# A nanobody against the helices and sheet of an archaeal ABM domain

The binder covers a surface where helices meet a β-sheet on an ABM domain-containing protein from Archaea. This surface mixes hydrophobic side chains with exposed backbone and some charged residues. The binder is a 118-residue nanobody that reaches it through the loops CDR1, CDR2 and CDR3.

Target sequence: MVYLLVKHKIKDYSKFKKAFLNNLDVVKDNGSQGGYIMRNSDDKNEVFVLLRWKDMDSFKKFSESKDTRLKSPKEGTVSNVEAWFFDDVEEF

Starting nanobody: EVQLVESGGGLVQPGGSLRLSCTASGMTSNAFGMGWYRQAPGNQRELAATITRDGRTKYADSVKGRFTISRDKNTVYLQMNSLKPEDTAVYYCHLAVVGTYLGSDNYWGQGTQVTVSS

The predicted pose of the binder on its target:
């Protein structure tokens, strides 16, 4: 089980969310087991996406997908991306 | 900005060995894979070897048992043994990073020539 946290600097939350949701079926079809979109309460132009993946191979398969359902956002919606991978995640 | 600098190519006789290296600069925590692709004249660029962030490797069938990919932080290596004339190609370093909307951004080196000839 691999958790991926991605921080996005964005210009327009509605456009970001719409673009992300357009990819959701492909993300799930490629082994994502769900996650969260979280908007920073102190900076509305910061959005975090947390997703669970069965393993790194599942994420790699998604990242290499040429599925026509995938849409890359145009420039101007996302200005910066940072990402972290986590193992051994515990829920309580 | 991400930059990839390859080295280690050259001319070698059949049966010889070469070690390629590629160092990524400007890379952030969002990298999840590195690898080597190769392109012979008139052909499409094809996979030679990849290594994921967690150390899983994948090889083209044509190089299995002869090539070994490894990674040390921001540097990826390709040890090429028992080289054959068919291995003659430009070898490109590849970096995959997490991009926007969970896609990937791909970066490529300028390539290093490997020539296997007597």
């Amino acid at each position: 089980m691999v958790y991926l946290l991605v921080k996005h600097k964005i210009k327009d939350y509605s456009k970001f969310k719409k673009a992300f949701l357009n990819n959701l079926d492909v993300v799930k079809d490629n082994g994502s087991q769900g996650g969260y979109i979280m908007r920073n309460s102190d900076d509305k132009n910061e959005v975090f996406v947390l997703l669970r993946w069965k393993d790194m191979d599942s994420f790699k398969k998604f990242s290499e997908s040429k599925d026509t359902r995938l849409k890359s956002p145009k420039e101007g919606t996302v200005s910066n991306v940072e990402a972290w991978f986590f193992d051994d995640v515990e829920e309580f | 900005e991400v930059q990839l600098v390859e080295s280690g190519g050259g001319l070698v006789q059949p049966g010889g060995s070469l070690r390629l290296s590629c160092t990524a600069s400007g890379m952030t925590s969002n990298a999840f894979g590195m690898g080597w692709y190769r392109q012979a004249p008139g052909n499409q660029r094809e996979l030679a070897a990849t290594i994921t962030r967690d150390g899983r490797t994948k090889y083209a069938d044509s190089v299995k048992g002869r090539f070994t990919i490894s990674r040390d932080k921001n540097t990826v290596y390709l040890q090429m043994n028992s080289l054959k004339p068919e291995d003659t190609a430009v070898y490109y370093c590849h970096l995959a990073v997490v991009g926007t909307y969970l896609g990937s951004d791909n970066y490529w080196g300028q390539g290093t020539q490997v020539t296997v000839s007597s």

The structures and effects described here all come from comparing computed models of the complex, and none is measured. Numbering runs sequentially along each chain, without an antibody scheme. Every replacement is made in the nanobody and judged against the working design, meaning the best one so far.

## The helix at target Asp57 to Ser63

What does Arg56Lys do in CDR2? The predicted effect is positive. Arginine lies against target Asp57 and forms a salt bridge with it, whereas lysine keeps only the salt bridge. The charge pairing survives, but the contacts do not explain the gain. Lys56 enters the working design.

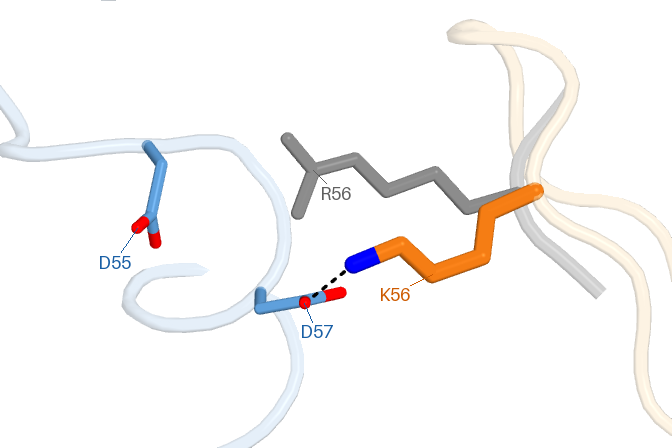
Arg56Lys beside target Asp55 and Asp57, with the old side chain in gray, the new one in orange and target residues in blue. Dashes in these pictures mark polar contacts in a single prediction; some don't hold up in repeat predictions, and the text doesn't count them.

Can CDR1 take a negative charge through Phe32Glu? The replacement is predicted to be harmful. The phenylalanine ring rests against target Phe59, Ser63 and Phe85, and with glutamate the model finds no reliable placement for the nanobody. Burying a charge among aromatic rings is probably costly.

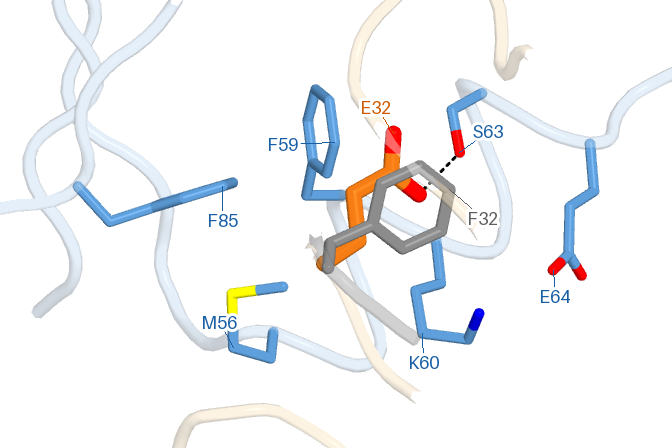
Phe32Glu with target Met56, Phe59, Ser63 and Phe85.

How does Ser104Asp fare in CDR3? It is expected to reduce affinity. The serine sits close against target Ser63 and hydrogen-bonds to its backbone. The aspartate design yields no trustworthy complex, perhaps because a carboxylate cannot donate a hydrogen bond and is repelled by backbone oxygens.

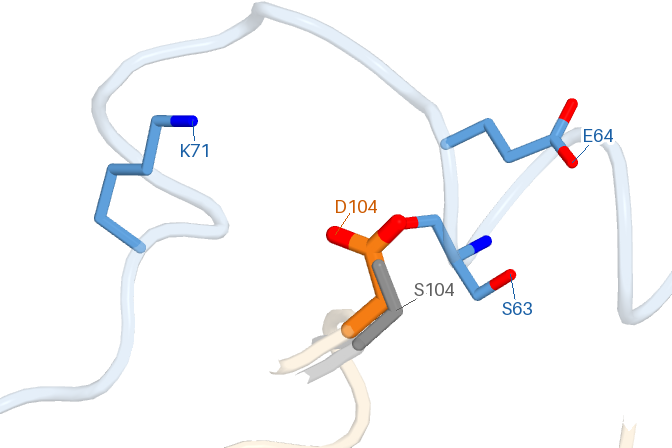
Ser104Asp near target Ser63, Glu64 and Lys71.

## The strand at target Val81 to Phe85

Does shortening a CDR1 side chain with Asn30Ser matter? It is predicted to be harmless, with no clear benefit. Asparagine hydrogen-bonds to the backbone of target Val81 and Ala83. Serine keeps the bonding to Ala83 and touches target Phe85, while binder Ser29 takes over the bond to Val81. This compensation, among other small shifts, may explain the even result. The working design keeps Asn30.

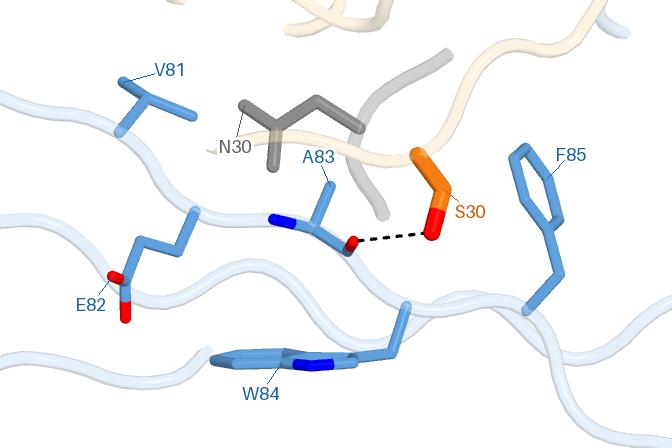
Asn30Ser along the target strand from Val81 to Phe85.

What about a positive charge in CDR1, with Phe32Lys? Its predicted effect is negative. The ring that meets target Phe59 and Phe85 is gone, and no dependable binding arrangement emerges. With both charges disfavored, this patch appears to need a nonpolar partner.

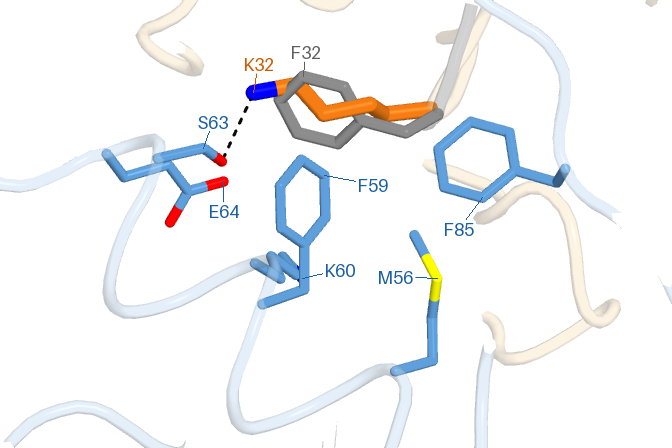
Phe32Lys with target Phe59, Lys60, Glu64 and Phe85.

## Around target Ser63 and Met56

What happens when Gly103Asn adds a side chain to CDR3? Affinity is expected to fall. Glycine only grazes target Ser63, and asparagine merely brushes Phe62 and Ser63. Meanwhile, binder Thr100 loses target Val78, and contact with target Val6 passes from binder Val98 to Leu102. The amide seems to shift the loop without gaining a hold of its own.

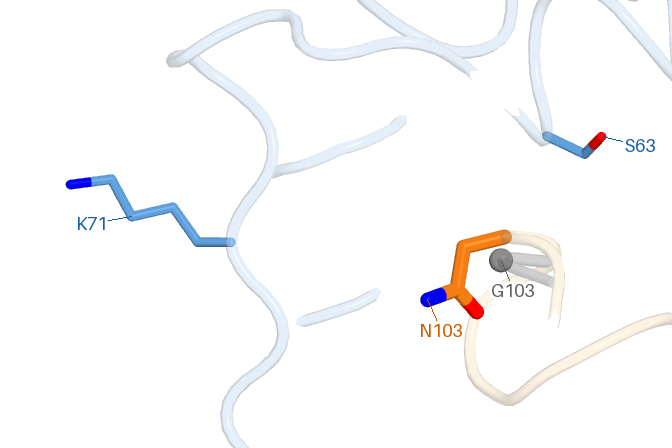
Gly103Asn near target Ser63 and Lys71.

And when Arg53Gly removes a side chain from CDR2? This is predicted to be harmful. Arginine lies across target Met56 and Phe85, while glycine hardly reaches Met56. Binder Asp54 gains a hydrogen bond to the Met56 backbone, but binder Asn30 loses much of its contact with the target strand. The arginine may help position CDR1 as well as cover the patch.

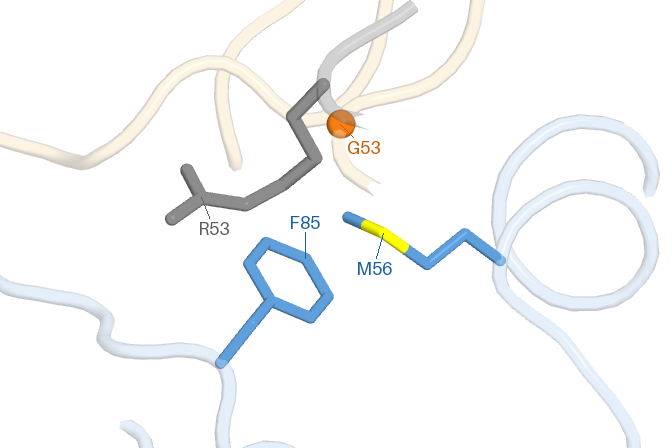
Arg53Gly opposite target Met56 and Phe85.

Does an aromatic ring suit CDR3 in Ser104Tyr? The predicted effect is negative. Serine's close, hydrogen-bonded fit with target Ser63 gives way to a complex that cannot be modelled with confidence. Aspartate and tyrosine are both larger than serine, so space may be limited here.

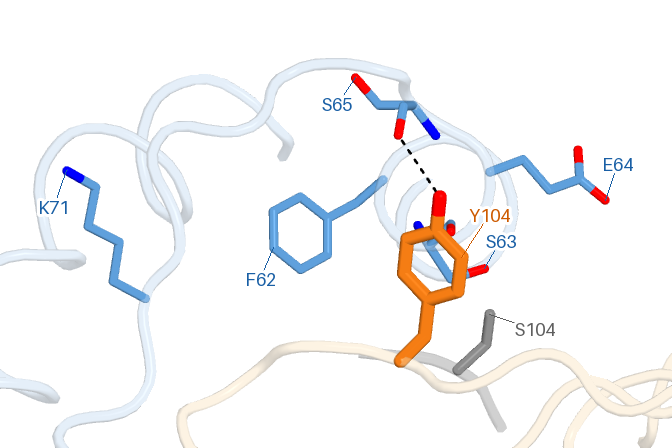
Ser104Tyr beside target Phe62 to Ser65 and Lys71.

How does a small polar residue serve CDR2 in Arg53Ser? It is expected to reduce affinity. Without the arginine spanning target Met56 and Phe85, the nanobody's placement becomes uncertain. Like glycine, serine is probably too short to cover both.

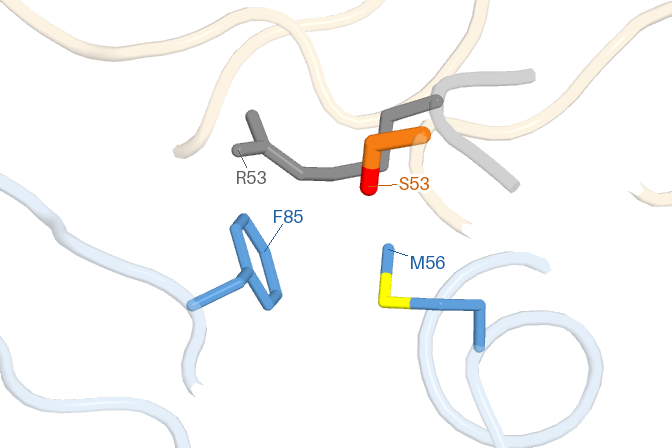
Arg53Ser with target Met56 and Phe85.

What if CDR1 trades one hydrophobic residue for another, with Phe32Leu? The trade is predicted to be harmful. Phenylalanine nestles against target Phe59 and Phe85, but the leucine design has no convincing docked structure. Hydrophobicity alone seems insufficient, which points to the size and flat shape of the ring.

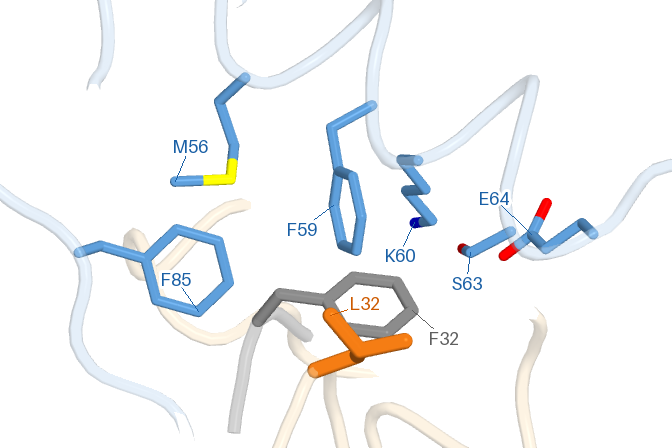
Phe32Leu among target Met56, Phe59, Ser63 and Phe85.

What comes of Asp54Met, which removes a charge from CDR2? The predicted effect is negative. Aspartate touches target Met56, and the methionine design gives no reliable complex. That contact does not explain the result, though aspartate often stabilizes turns and may do so here.

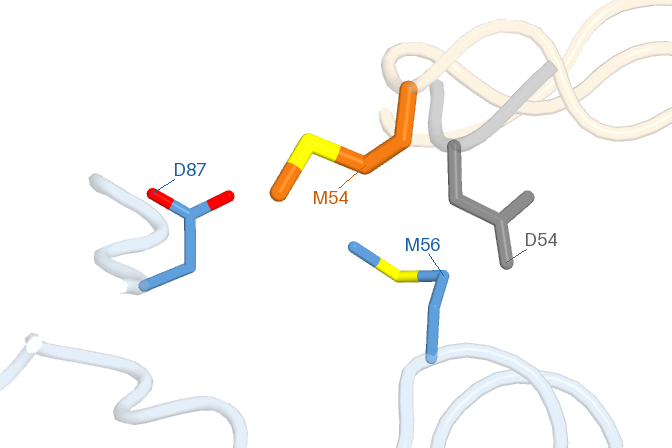
Asp54Met near target Met56 and Asp87.

How does CDR3 respond to a long, charged side chain in Gly103Arg? The replacement is expected to enhance affinity greatly. Where glycine scarcely meets the target, arginine hydrogen-bonds to the backbone of Phe62, Ser63 and Ser65 and lies against Phe62 and Leu70. Binder Tyr101 also gains a backbone hydrogen bond to target His8, although binder Leu102 loses target Phe20 and Phe62.

The end of a helix exposes carbonyl oxygens, which suit a positively charged hydrogen-bond donor. Arginine plausibly reaches them where the shorter asparagine cannot. Arg103 joins Lys56 in the working design.

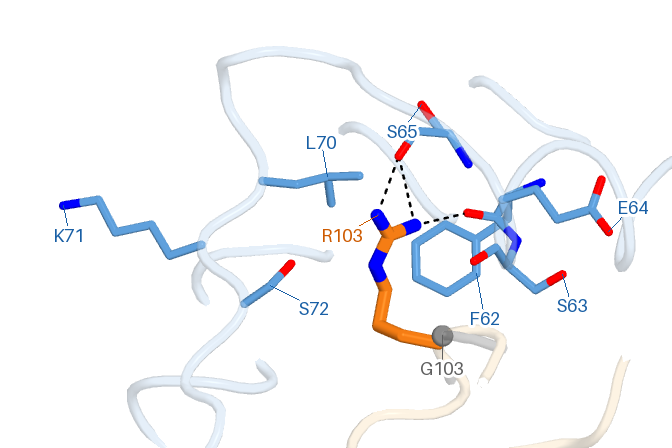
Gly103Arg with target Phe62, Ser63, Ser65 and Leu70.

## The sheet face and its flanking helices

Does the flexibility of Leu102Met make a difference in CDR3? The predicted effect is neutral. Both side chains contact Leu4, Val6, Val49 and Leu51 on the target sheet, with methionine reaching Trp53 in place of Phe59. This hydrophobic surface appears to accept either shape, and Leu102 stays.

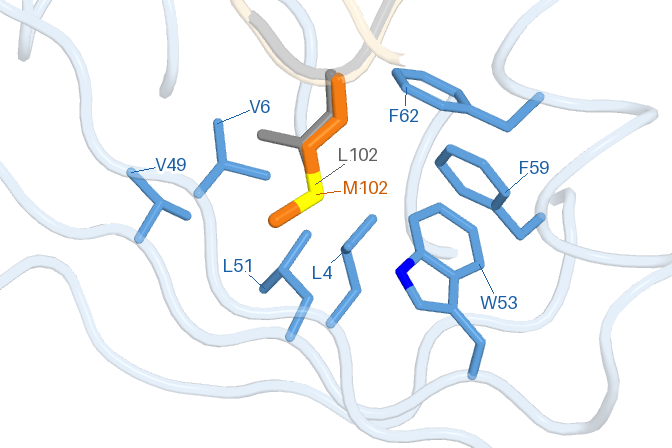
Leu102Met among target Leu4, Val6, Val49, Leu51, Trp53 and Phe59.

What follows from Thr52Leu in CDR2? It is predicted to be helpful. In the working design threonine touches only target Met56, whereas leucine also reaches Asp57 and Lys60. The larger nonpolar group probably covers the helix better, since even charged residues offer carbon atoms to lean on. Leu52 is carried forward.

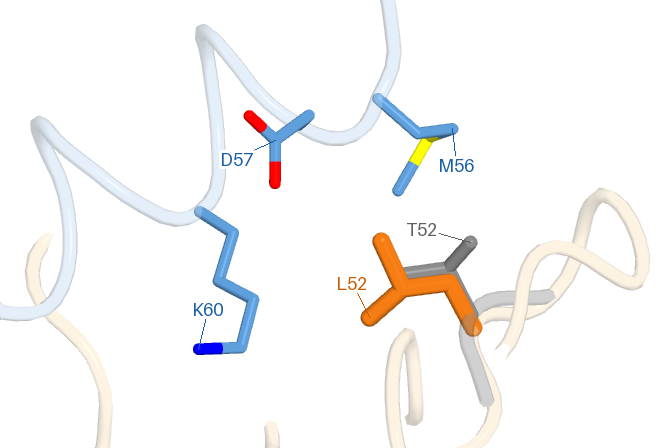
Thr52Leu beside target Met56, Asp57 and Lys60.

How does a compact, branched side chain perform in CDR3 with Tyr101Val? It is expected to reduce affinity. Tyrosine contacts target Phe16, Ala19, Phe20, Ser72, Pro73 and Thr77, and hydrogen-bonds to the Pro73 backbone. Valine keeps Phe20 and the backbone bond to target His8, but otherwise meets the sheet at Val6, Val49 and Leu51. Those contacts apparently cannot make up for a ring that bridges helix and loop.

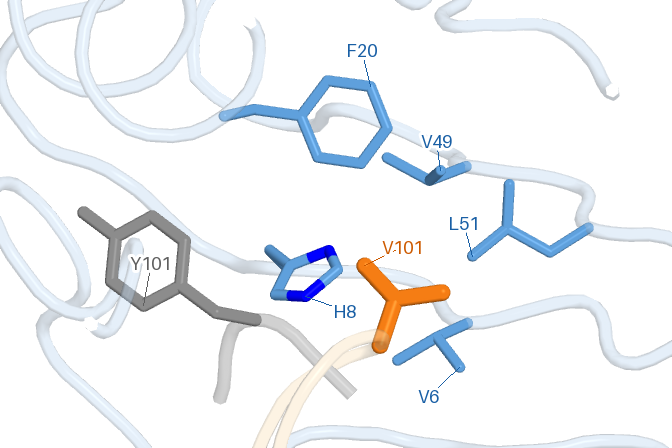
Tyr101Val, with the old binder laid onto the new pose, near target Val6, His8, Phe20, Val49 and Leu51.

What does a ring bring to CDR2 in Arg53Tyr? The predicted effect is strongly negative. Tyrosine retains the contacts with target Met56 and Phe85 and even adds a hydrogen bond to the Phe85 backbone. However, binder Asn30 loses its bond to target Val81 and its close fit against Glu82 and Ala83, just as with Arg53Gly. A local gain may therefore come at CDR1's expense, although the contacts do not fully explain so large a drop.

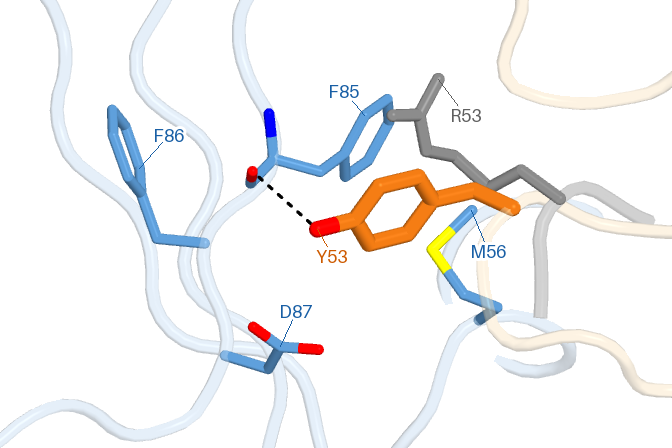
Arg53Tyr with target Met56, Phe85, Phe86 and Asp87.

## The whole interface

The best design is Thr52Leu + Arg56Lys + Gly103Arg. Its predicted improvement over the starting nanobody is large, and its interface is modelled with moderate confidence.

Final nanobody: EVQLVESGGGLVQPGGSLRLSCTASGMTSNAFGMGWYRQAPGNQRELAATILRDGKTKYADSVKGRFTISRDKNTVYLQMNSLKPEDTAVYYCHLAVVGTYLRSDNYWGQGTQVTVSS

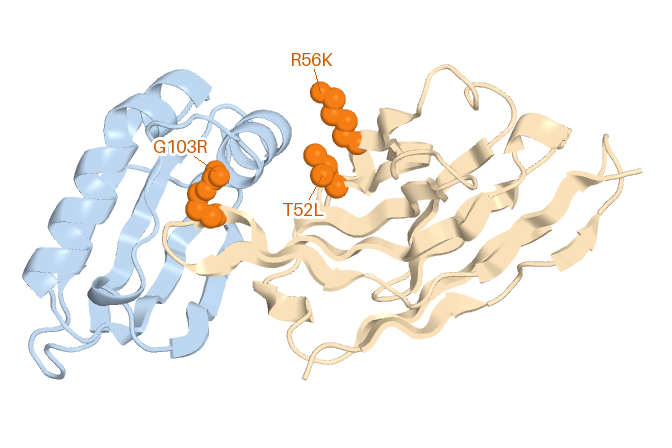
The final complex, with the target in pale blue, the binder in pale orange and the side chains that differ from the start as orange spheres.

In CDR3, the predictions favor a long, positive hydrogen-bond donor at binder position 103, where arginine meets the target backbone at the end of the helix. Around it they favor tyrosine at 101 to bridge helix and loop, leucine or methionine at 102 to cover the sheet, and a small serine at 104.

In CDR1, they favor phenylalanine at 32 against target Phe59 and Phe85, and either asparagine or serine at 30 to bond with the strand. In CDR2, they favor leucine at 52, arginine at 53 and aspartate at 54, all gathered around target Met56. Lysine is preferred to arginine at binder position 56, although it is not among the final model's contacts.

The predictions argue against a charge or leucine at binder position 32, larger residues at 104, asparagine at 103, valine at 101 and methionine at 54. They also disfavor every replacement tried at 53, including one that adds a hydrogen bond, so a new contact is best judged together with what the neighboring loops lose.